# A helical minibinder against a bacterial DUF2846 domain-containing protein

The surface that the binder covers on this bacterial DUF2846 domain-containing protein consists mostly of loops, which present aromatic and aliphatic side chains, exposed backbone and a basic patch. A hydrophobic helix also contributes.

Target sequence: MSLTLMSVIILLLSGCGRASLPTPEVMKKEIQGFKLPKLPEKGKALVYVVRPEVFGFAIKFNVYIDDEQSTSEMGYTRGQQYIYFNVKPGKHEIKSLAENWAGVNINVKEGDIIFLEQESKMGVVYARNKLYNDYTQLAGKYRVKTLKLGTIIKSDK

Starting binder, 66 residues: DESDIEEAAEDIEIATKVLIKLIKKLPSGKAPNEKKLIMEIILLIKYIIFKLKKKAKAEAEAAAAQ

Predicted structure:
């Protein structure tokens, strides 16, 4: 299969996939000298939620800790944005709202920094979302550096 | 409540402005990513419809509470 045809097939299928990352070497160069805009507060861990896709750019995805109550909403993203918030050490569920609830379980210690990715997909009503907890520190820093700040409602819970 | 109505209205306004910008790109006919552009337009229309229904429900609930 020619490279051109394979590229077309990849483009047709990529509407169902996560935003790609460059090579580690490109990411290391991009983040050289970069410092994260926020570090964990004393006694806390810090969660970054990043949304790298252009698809659904104007559509808000709301992020919650542990439950779906309005008091548990920490912030929201639109496309190509990130947010962050502190959490207490221990087990939490981070939840993300589009037409569906997505969630991921985390278990964090004081001083941890973790990076979660929101994926945006075409849904039945409007957009579906999914959360991933599989970033390296390098990938997470790369996303935060290359995205814009979204809307933060609460700094910790 | 009134904050829910305002939030939906803001979400609709933002999405509508983006939708108009994307629709203006369609006549070019030369965009290499036309399929992605069309899919984004469809998504925004779905989102605006969803938010309009949500806003109307919040308005009806506010009126019933008076």
């Amino acid at each position: 299969m020619s490279l051109t045809l394979m590229s077309v097939i990849i483009l047709l299928l990529s509407g169902c996939g996560r935003a790609s990352l460059p090579t580690p070497e490109v990411m290391k160069k991009e983040i050289q000298g970069f410092k994260l805009p926020k570090l964990p507060e004393k006694g806390k861990a810090l969660v970054y939620v990043v949304r790298p896709e252009v698809f659904g750019f104007a559509i808000k995805f709301n992020v919650y800790i542990d439950d779906e109550q309005s008091t548990s909403e920490m912030g929201y993203t639109r496309g190509q944005q990130y947010i962050y918030f502190n959490v207490k050490p221990g087990k939490h569920e981070i939840k993300s709202l589009a037409e569906n609830w997505a969630g991921v379980n985390i278990n964090v210690k004081e001083g941890d920094i973790i990076f979660l990715e929101q994926e945006s997909k075409m849904g039945v009503v409007y957009a579906r979302n999914k959360l991933y907890n599989d970033y390296t520190q390098l990938a997470g820093k790369y996303r935060v550096k290359t995205l814009k700040l979204g809307t933060i409602i609460k700094s910790d819970k | 409540d009134e904050s829910d109505i305002e939030e939906a209205a803001e979400d609709i306004e933002i999405a509508t402005k983006v939708l108009i910008k994307l629709i203006k790109k369609l006549p070019s006919g030369k965009a290499p990513n036309e399929k992605k552009l069309i899919m984004e337009i469809i998504l925004l229309i779905k989102y605006i419809i969803f938010k309009l229904k949500k806003k109307a429900k919040a308005e009806a609930e506010a009126a019933a509470a008076q």

The binder's first helix faces the basic patch, target K60 and R78, while its second lies across target segments V54–I59 and M122–A127. All structures and binding effects described here are computed rather than measured. Each variant is built on the incumbent, the best design so far, and compared with it.

1. I42V+Y47V shrinks binder I42, which grazes target M122, and binder Y47, which rests on target I59 and Y126. Predicted binding is greatly reduced. The valines still reach these partners, so the contacts offer little explanation, though lost aromatic bulk may matter.

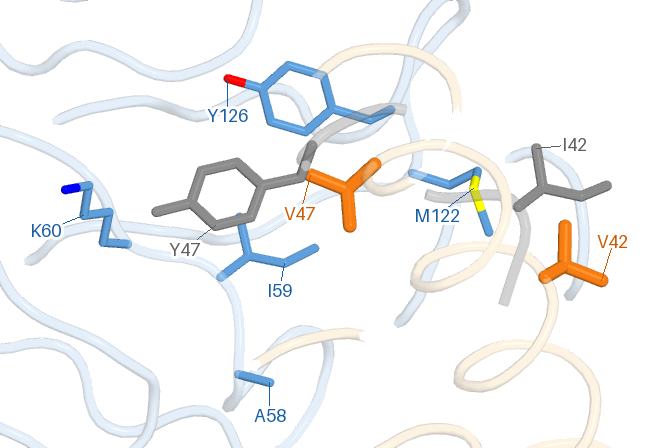
I42V+Y47V near target I59, M122 and Y126, with old side chains gray, new ones orange and target residues blue. Dashes in these pictures mark polar contacts in a single prediction; the description keeps to bonds found in a majority of the models.

2. K46Y+F50M replaces a lysine that lies along target M122, V125 and Y126 and hydrogen-bonds to the G123 backbone, and a phenylalanine covering target V125 and Y126. The variant ranks far lower. Binder Y46 keeps only target V125, and binder M50 only target Y126. Thinner packing and the missing hydrogen bond probably outweigh a new contact between binder M39 and target M122.

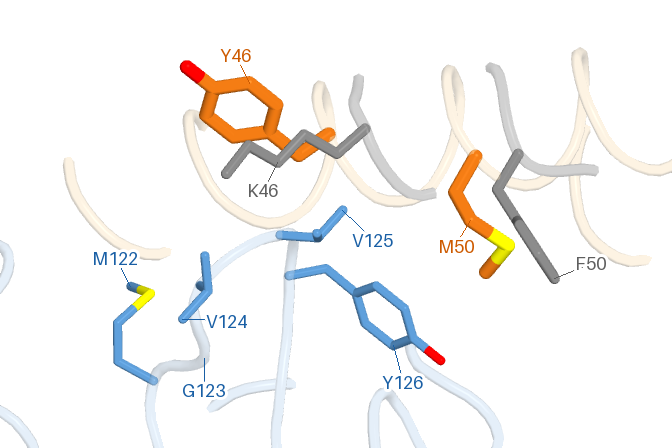
K46Y+F50M beside target M122 through Y126.

3. V18H+L44T changes a valine touching target A58 and a leucine at the fringe of target A58 and I59. The pair is predicted to improve binding and is carried forward. Binder H18 reaches target F57 as well as A58, binder T44 has no lasting contact, and binder M39 meets target M122. The histidine ring may suit its aromatic neighbor, but neither replacement is tested alone.

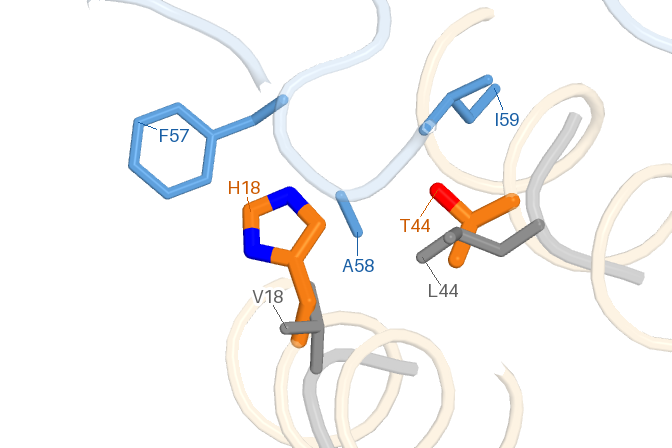
V18H+L44T with target F57, A58 and I59.

4. F50Y+K57R alters the ring over target V125 and Y126 and a lysine outside the interface. Predicted binding is essentially unchanged, and the incumbent stays. The tyrosine keeps the same partners and the arginine finds none, while binder M39 leaves target M122. The site appears to tolerate an added hydroxyl.

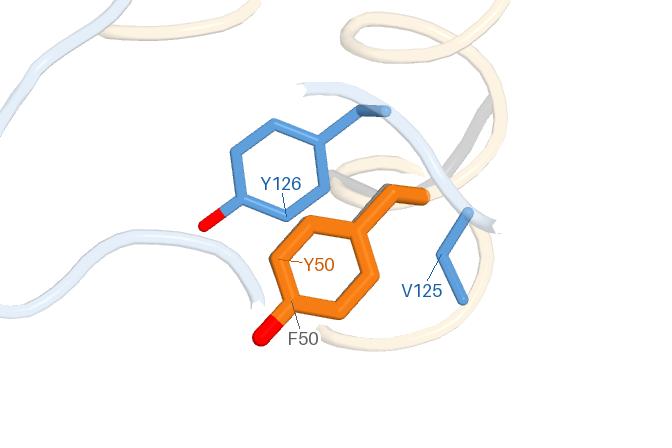
F50Y against target V125 and Y126.

5. D11N+A65S neutralizes an aspartate salt-bridged to target K60 and R78 and changes an alanine with no steady partner. The result is a large predicted loss. Binder N11 retains only a hydrogen bond to target R78. Binder Y47 loses its hydrogen bond to the target K60 backbone, although binder K46 picks up target M122. The likely cause is that an amide cannot replace a carboxylate between positive charges.

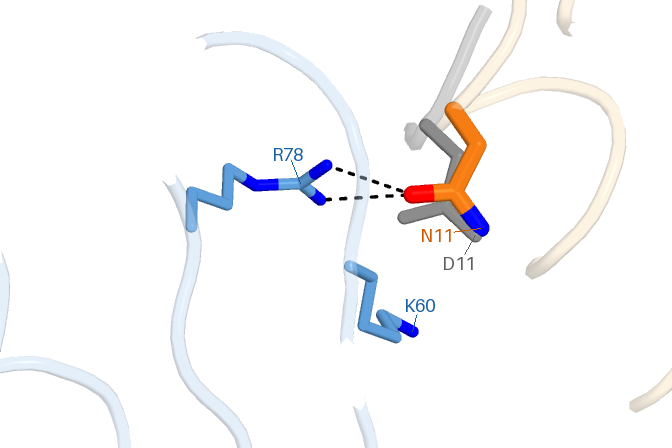
D11N facing target K60 and R78.

6. E7D+D11N shortens the glutamate paired with target K60 and neutralizes the aspartate paired with target K60 and R78. The calculation disfavors it. Binder D7 preserves its salt bridge, and binder N11 and K35 hydrogen-bond to target R78 and the target L11 backbone, respectively. An acid at binder position 7 apparently cannot cover for the missing charge.

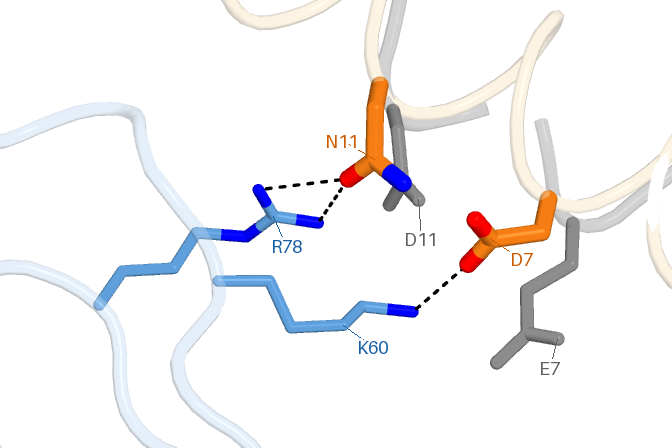
E7D+D11N alongside target K60 and R78.

7. D11N+F50Y changes the aspartate bridging target K60 and R78 together with the ring on target V125 and Y126. Predicted binding falls sharply. The tyrosine holds its contacts, but the binder shifts: its N11 disengages, and its E7, I14 and H18 part from target K60, R78 and F57, respectively. Since F50Y is tolerated in variant 4, D11N is the likelier cause.

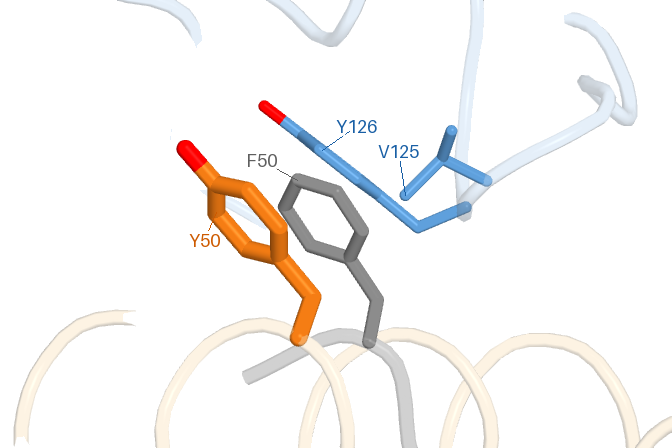
F50Y over target V125 and Y126.

8. D11Y+M39L replaces the same bridging aspartate and a methionine resting on target M122. This variant ranks far below the incumbent. The leucine still meets M122, but the tyrosine finds no stable partner, and the binder moves, shedding the same E7, I14 and H18 contacts. The recurrence suggests that binder D11 helps position the first helix.

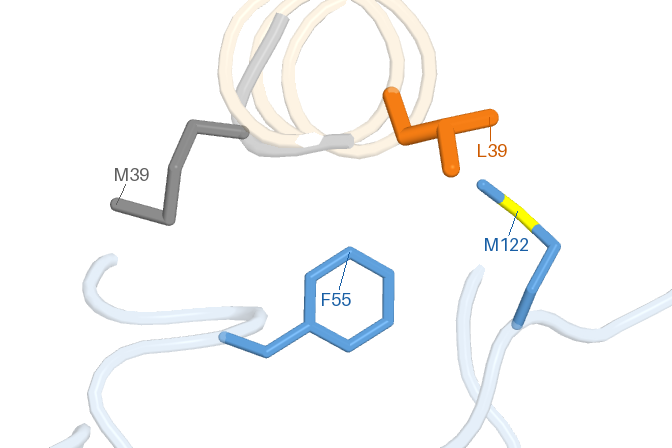
M39L near target F55 and M122, with the old binder overlaid on the new pose.

9. E7Q+Y47L removes a charge paired with target K60 and a ring that contacts target I59 and Y126 and hydrogen-bonds to the K60 backbone. It is predicted to impair binding severely. No reliable bound arrangement emerges, so new contacts cannot be assigned. Losing the charge, the ring or its hydroxyl could each contribute.

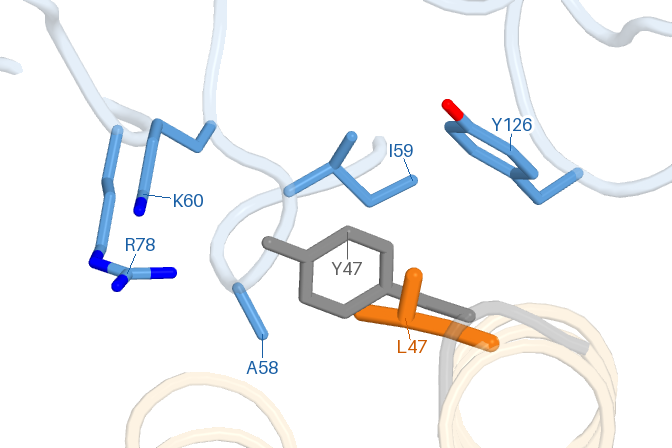
Y47L among target I59, K60 and Y126.

10. A15P+E40I changes an alanine that skims target A58 and a glutamate that lies against target F55 and hydrogen-bonds to the G56 and F57 backbone. The calculation strongly disfavors the pair and cannot place the binder with confidence. Proline may disrupt the first helix, and an isoleucine side chain cannot accept hydrogen bonds.

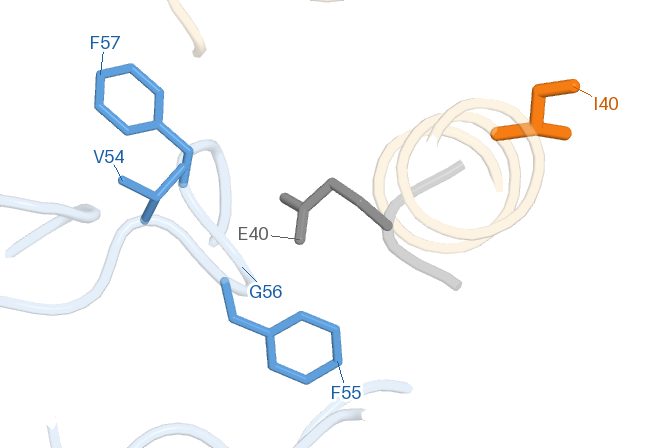
E40I near target V54 through F57, with the variant overlaid on the earlier design's pose.

11. I14V+E40F trims an isoleucine touching target R78 and replaces the glutamate engaging target F55, G56 and F57. A large predicted loss follows. The valine still touches R78, while the phenylalanine meets target V54 and F55, and binder L43 gains target G56. The added packing seems a poor exchange for hydrogen bonds to the loop backbone.

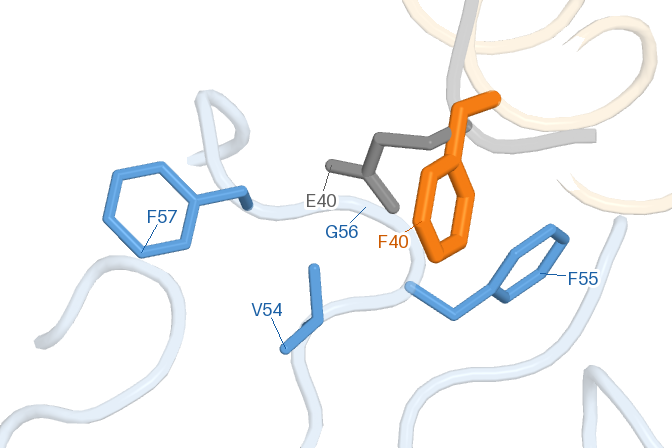
E40F beside target V54, F55, G56 and F57.

12. I14D+K46W changes the isoleucine on target R78 and the lysine that, in the incumbent, lies along target V125 and Y126 and hydrogen-bonds to the G123 and V124 backbone. The variant ranks much lower and yields no trustworthy complex. Rigid tryptophan may fit poorly where flexible lysine reaches backbone carbonyls, though the aspartate could also be responsible.

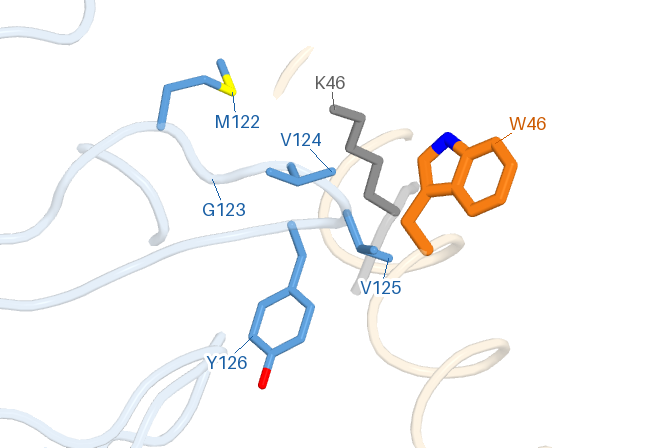
K46W with target M122 through Y126.

13. E7K+D11A replaces the acids paired with target K60 and R78. Predicted binding is greatly reduced. Neither new residue engages the target, and the binder shifts, its I14 leaving target R78 and its H18 leaving target F57 and A58, while its I42 meets target M122. Lost attraction, perhaps compounded by repulsion from the new lysine, is a plausible reason.

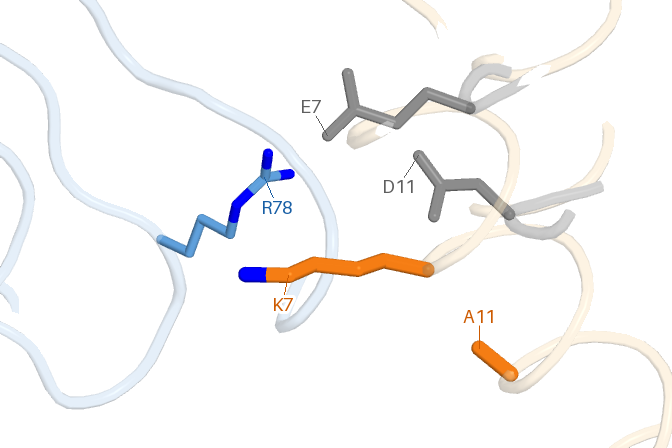
E7K+D11A near target R78, with the old binder overlaid on the new pose.

14. E7Q+D11P puts neutral residues in place of those same partners of target K60 and R78. The variant ranks lower. The glutamine disengages, the proline only brushes the basic patch, and binder M39 loses target M122. Binder E10, however, now forms salt bridges with target K60 and R78, which may cushion the loss.

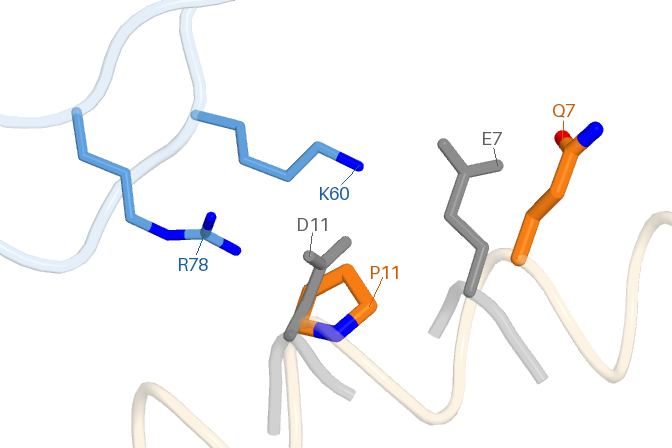
E7Q+D11P opposite target K60 and R78.

15. P27V+K35E changes a proline with no persistent target contact and a lysine that grazes target L11. The calculation favors this variant, which becomes the incumbent. Binder E35 settles against target L11, while binder V27 stays off the interface. Closer packing, altered charge or backbone preferences might contribute, but the contacts do not decide among them.

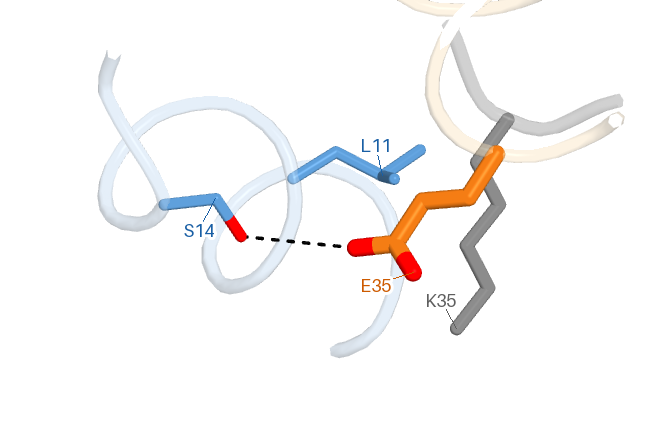
K35E near target L11 and S14.

16. D11N+A58L neutralizes the aspartate between target K60 and R78 and enlarges binder A58, which lies outside the interface. Predicted binding is reduced. The asparagine keeps just a hydrogen bond to R78, the leucine finds no partner, and binder K46 gains target M122. The missing charge is again the probable cause.

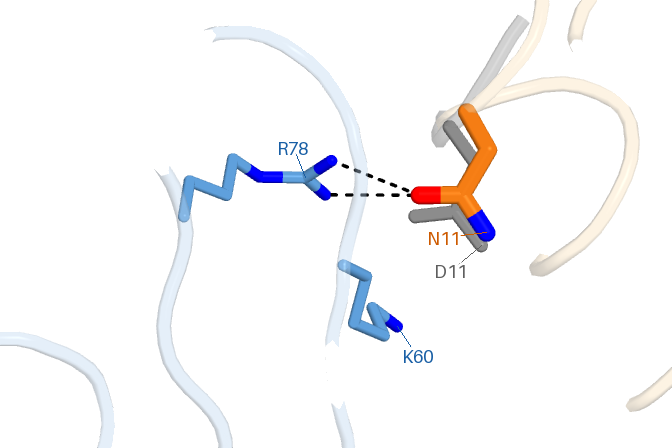
D11N next to target K60 and R78.

17. E40L+L43M replaces the glutamate bonded to the target G56 and F57 backbone and a leucine nestled among target F55, I59, M122, Y126 and A127. The pair is predicted to impair binding. Binder L40 touches target F55 and G56 without hydrogen bonds, and binder M43 loses target Y126. Either change could account for the result.

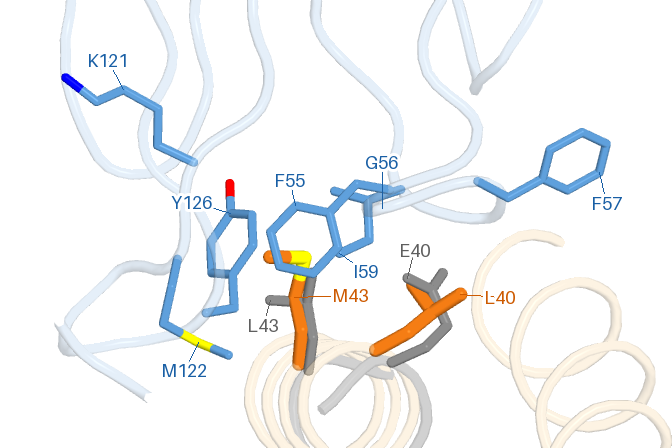
E40L+L43M amid target F55, G56, F57, I59, M122 and Y126.

18. E34P+F50Y changes a glutamate lacking steady target contact and the phenylalanine on target V125 and Y126. The variant ranks about level with the incumbent, which is retained. The proline stays off the interface and the tyrosine preserves the packing, again suggesting that either aromatic ring serves here.

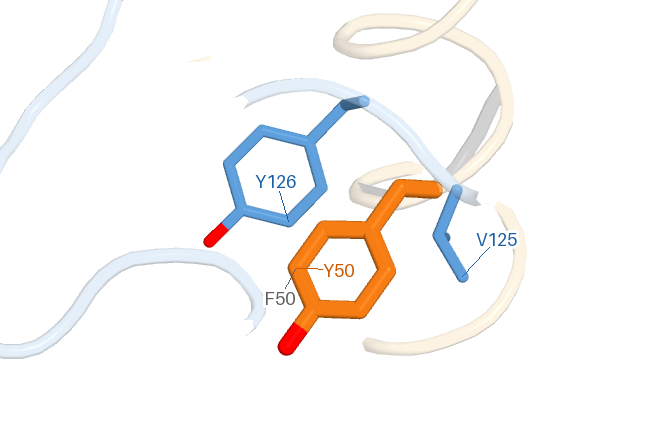
F50Y beside target V125 and Y126.

The best design overall is variant 15, carrying V18H+P27V+K35E+L44T. It ranks far higher than the start, and its interface is predicted with confidence.

Final sequence: DESDIEEAAEDIEIATKHLIKLIKKLVSGKAPNEEKLIMEIILTIKYIIFKLKKKAKAEAEAAAAQ

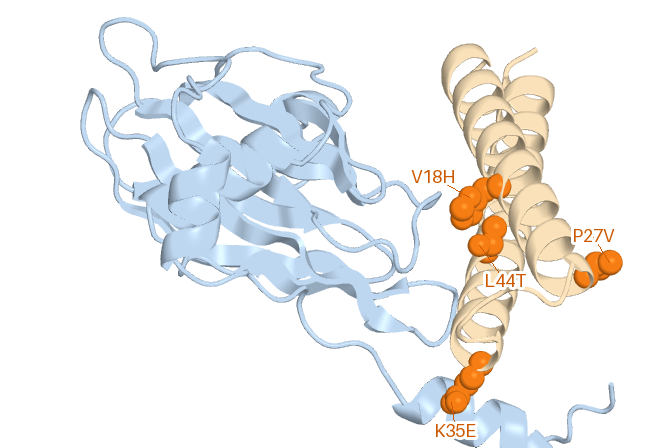
The final complex, with the target pale blue, the binder pale orange and side chains that differ from the start as orange spheres.

On the binder's first helix, the predictions favor acids at positions 7 and 11, facing target K60 and R78. The case is strongest for D11, since every variant replacing it ranks lower. Binder I14 adds packing against target R78, and H18 against target F57 and A58.

On the second helix, they favor polar side chains that reach the target backbone: E40 for target G56 and F57, and K46 for target G123 and V124. Binder L43, Y47 and either phenylalanine or tyrosine at position 50 cover the hydrophobic surface around target Y126. H18 with T44, and V27 with E35, are favored as pairs.

Although paired replacements leave individual contributions uncertain, the predictions argue against neutralizing the acids, trading backbone hydrogen bonds for hydrophobic bulk, and replacing the interface aromatics with aliphatic side chains.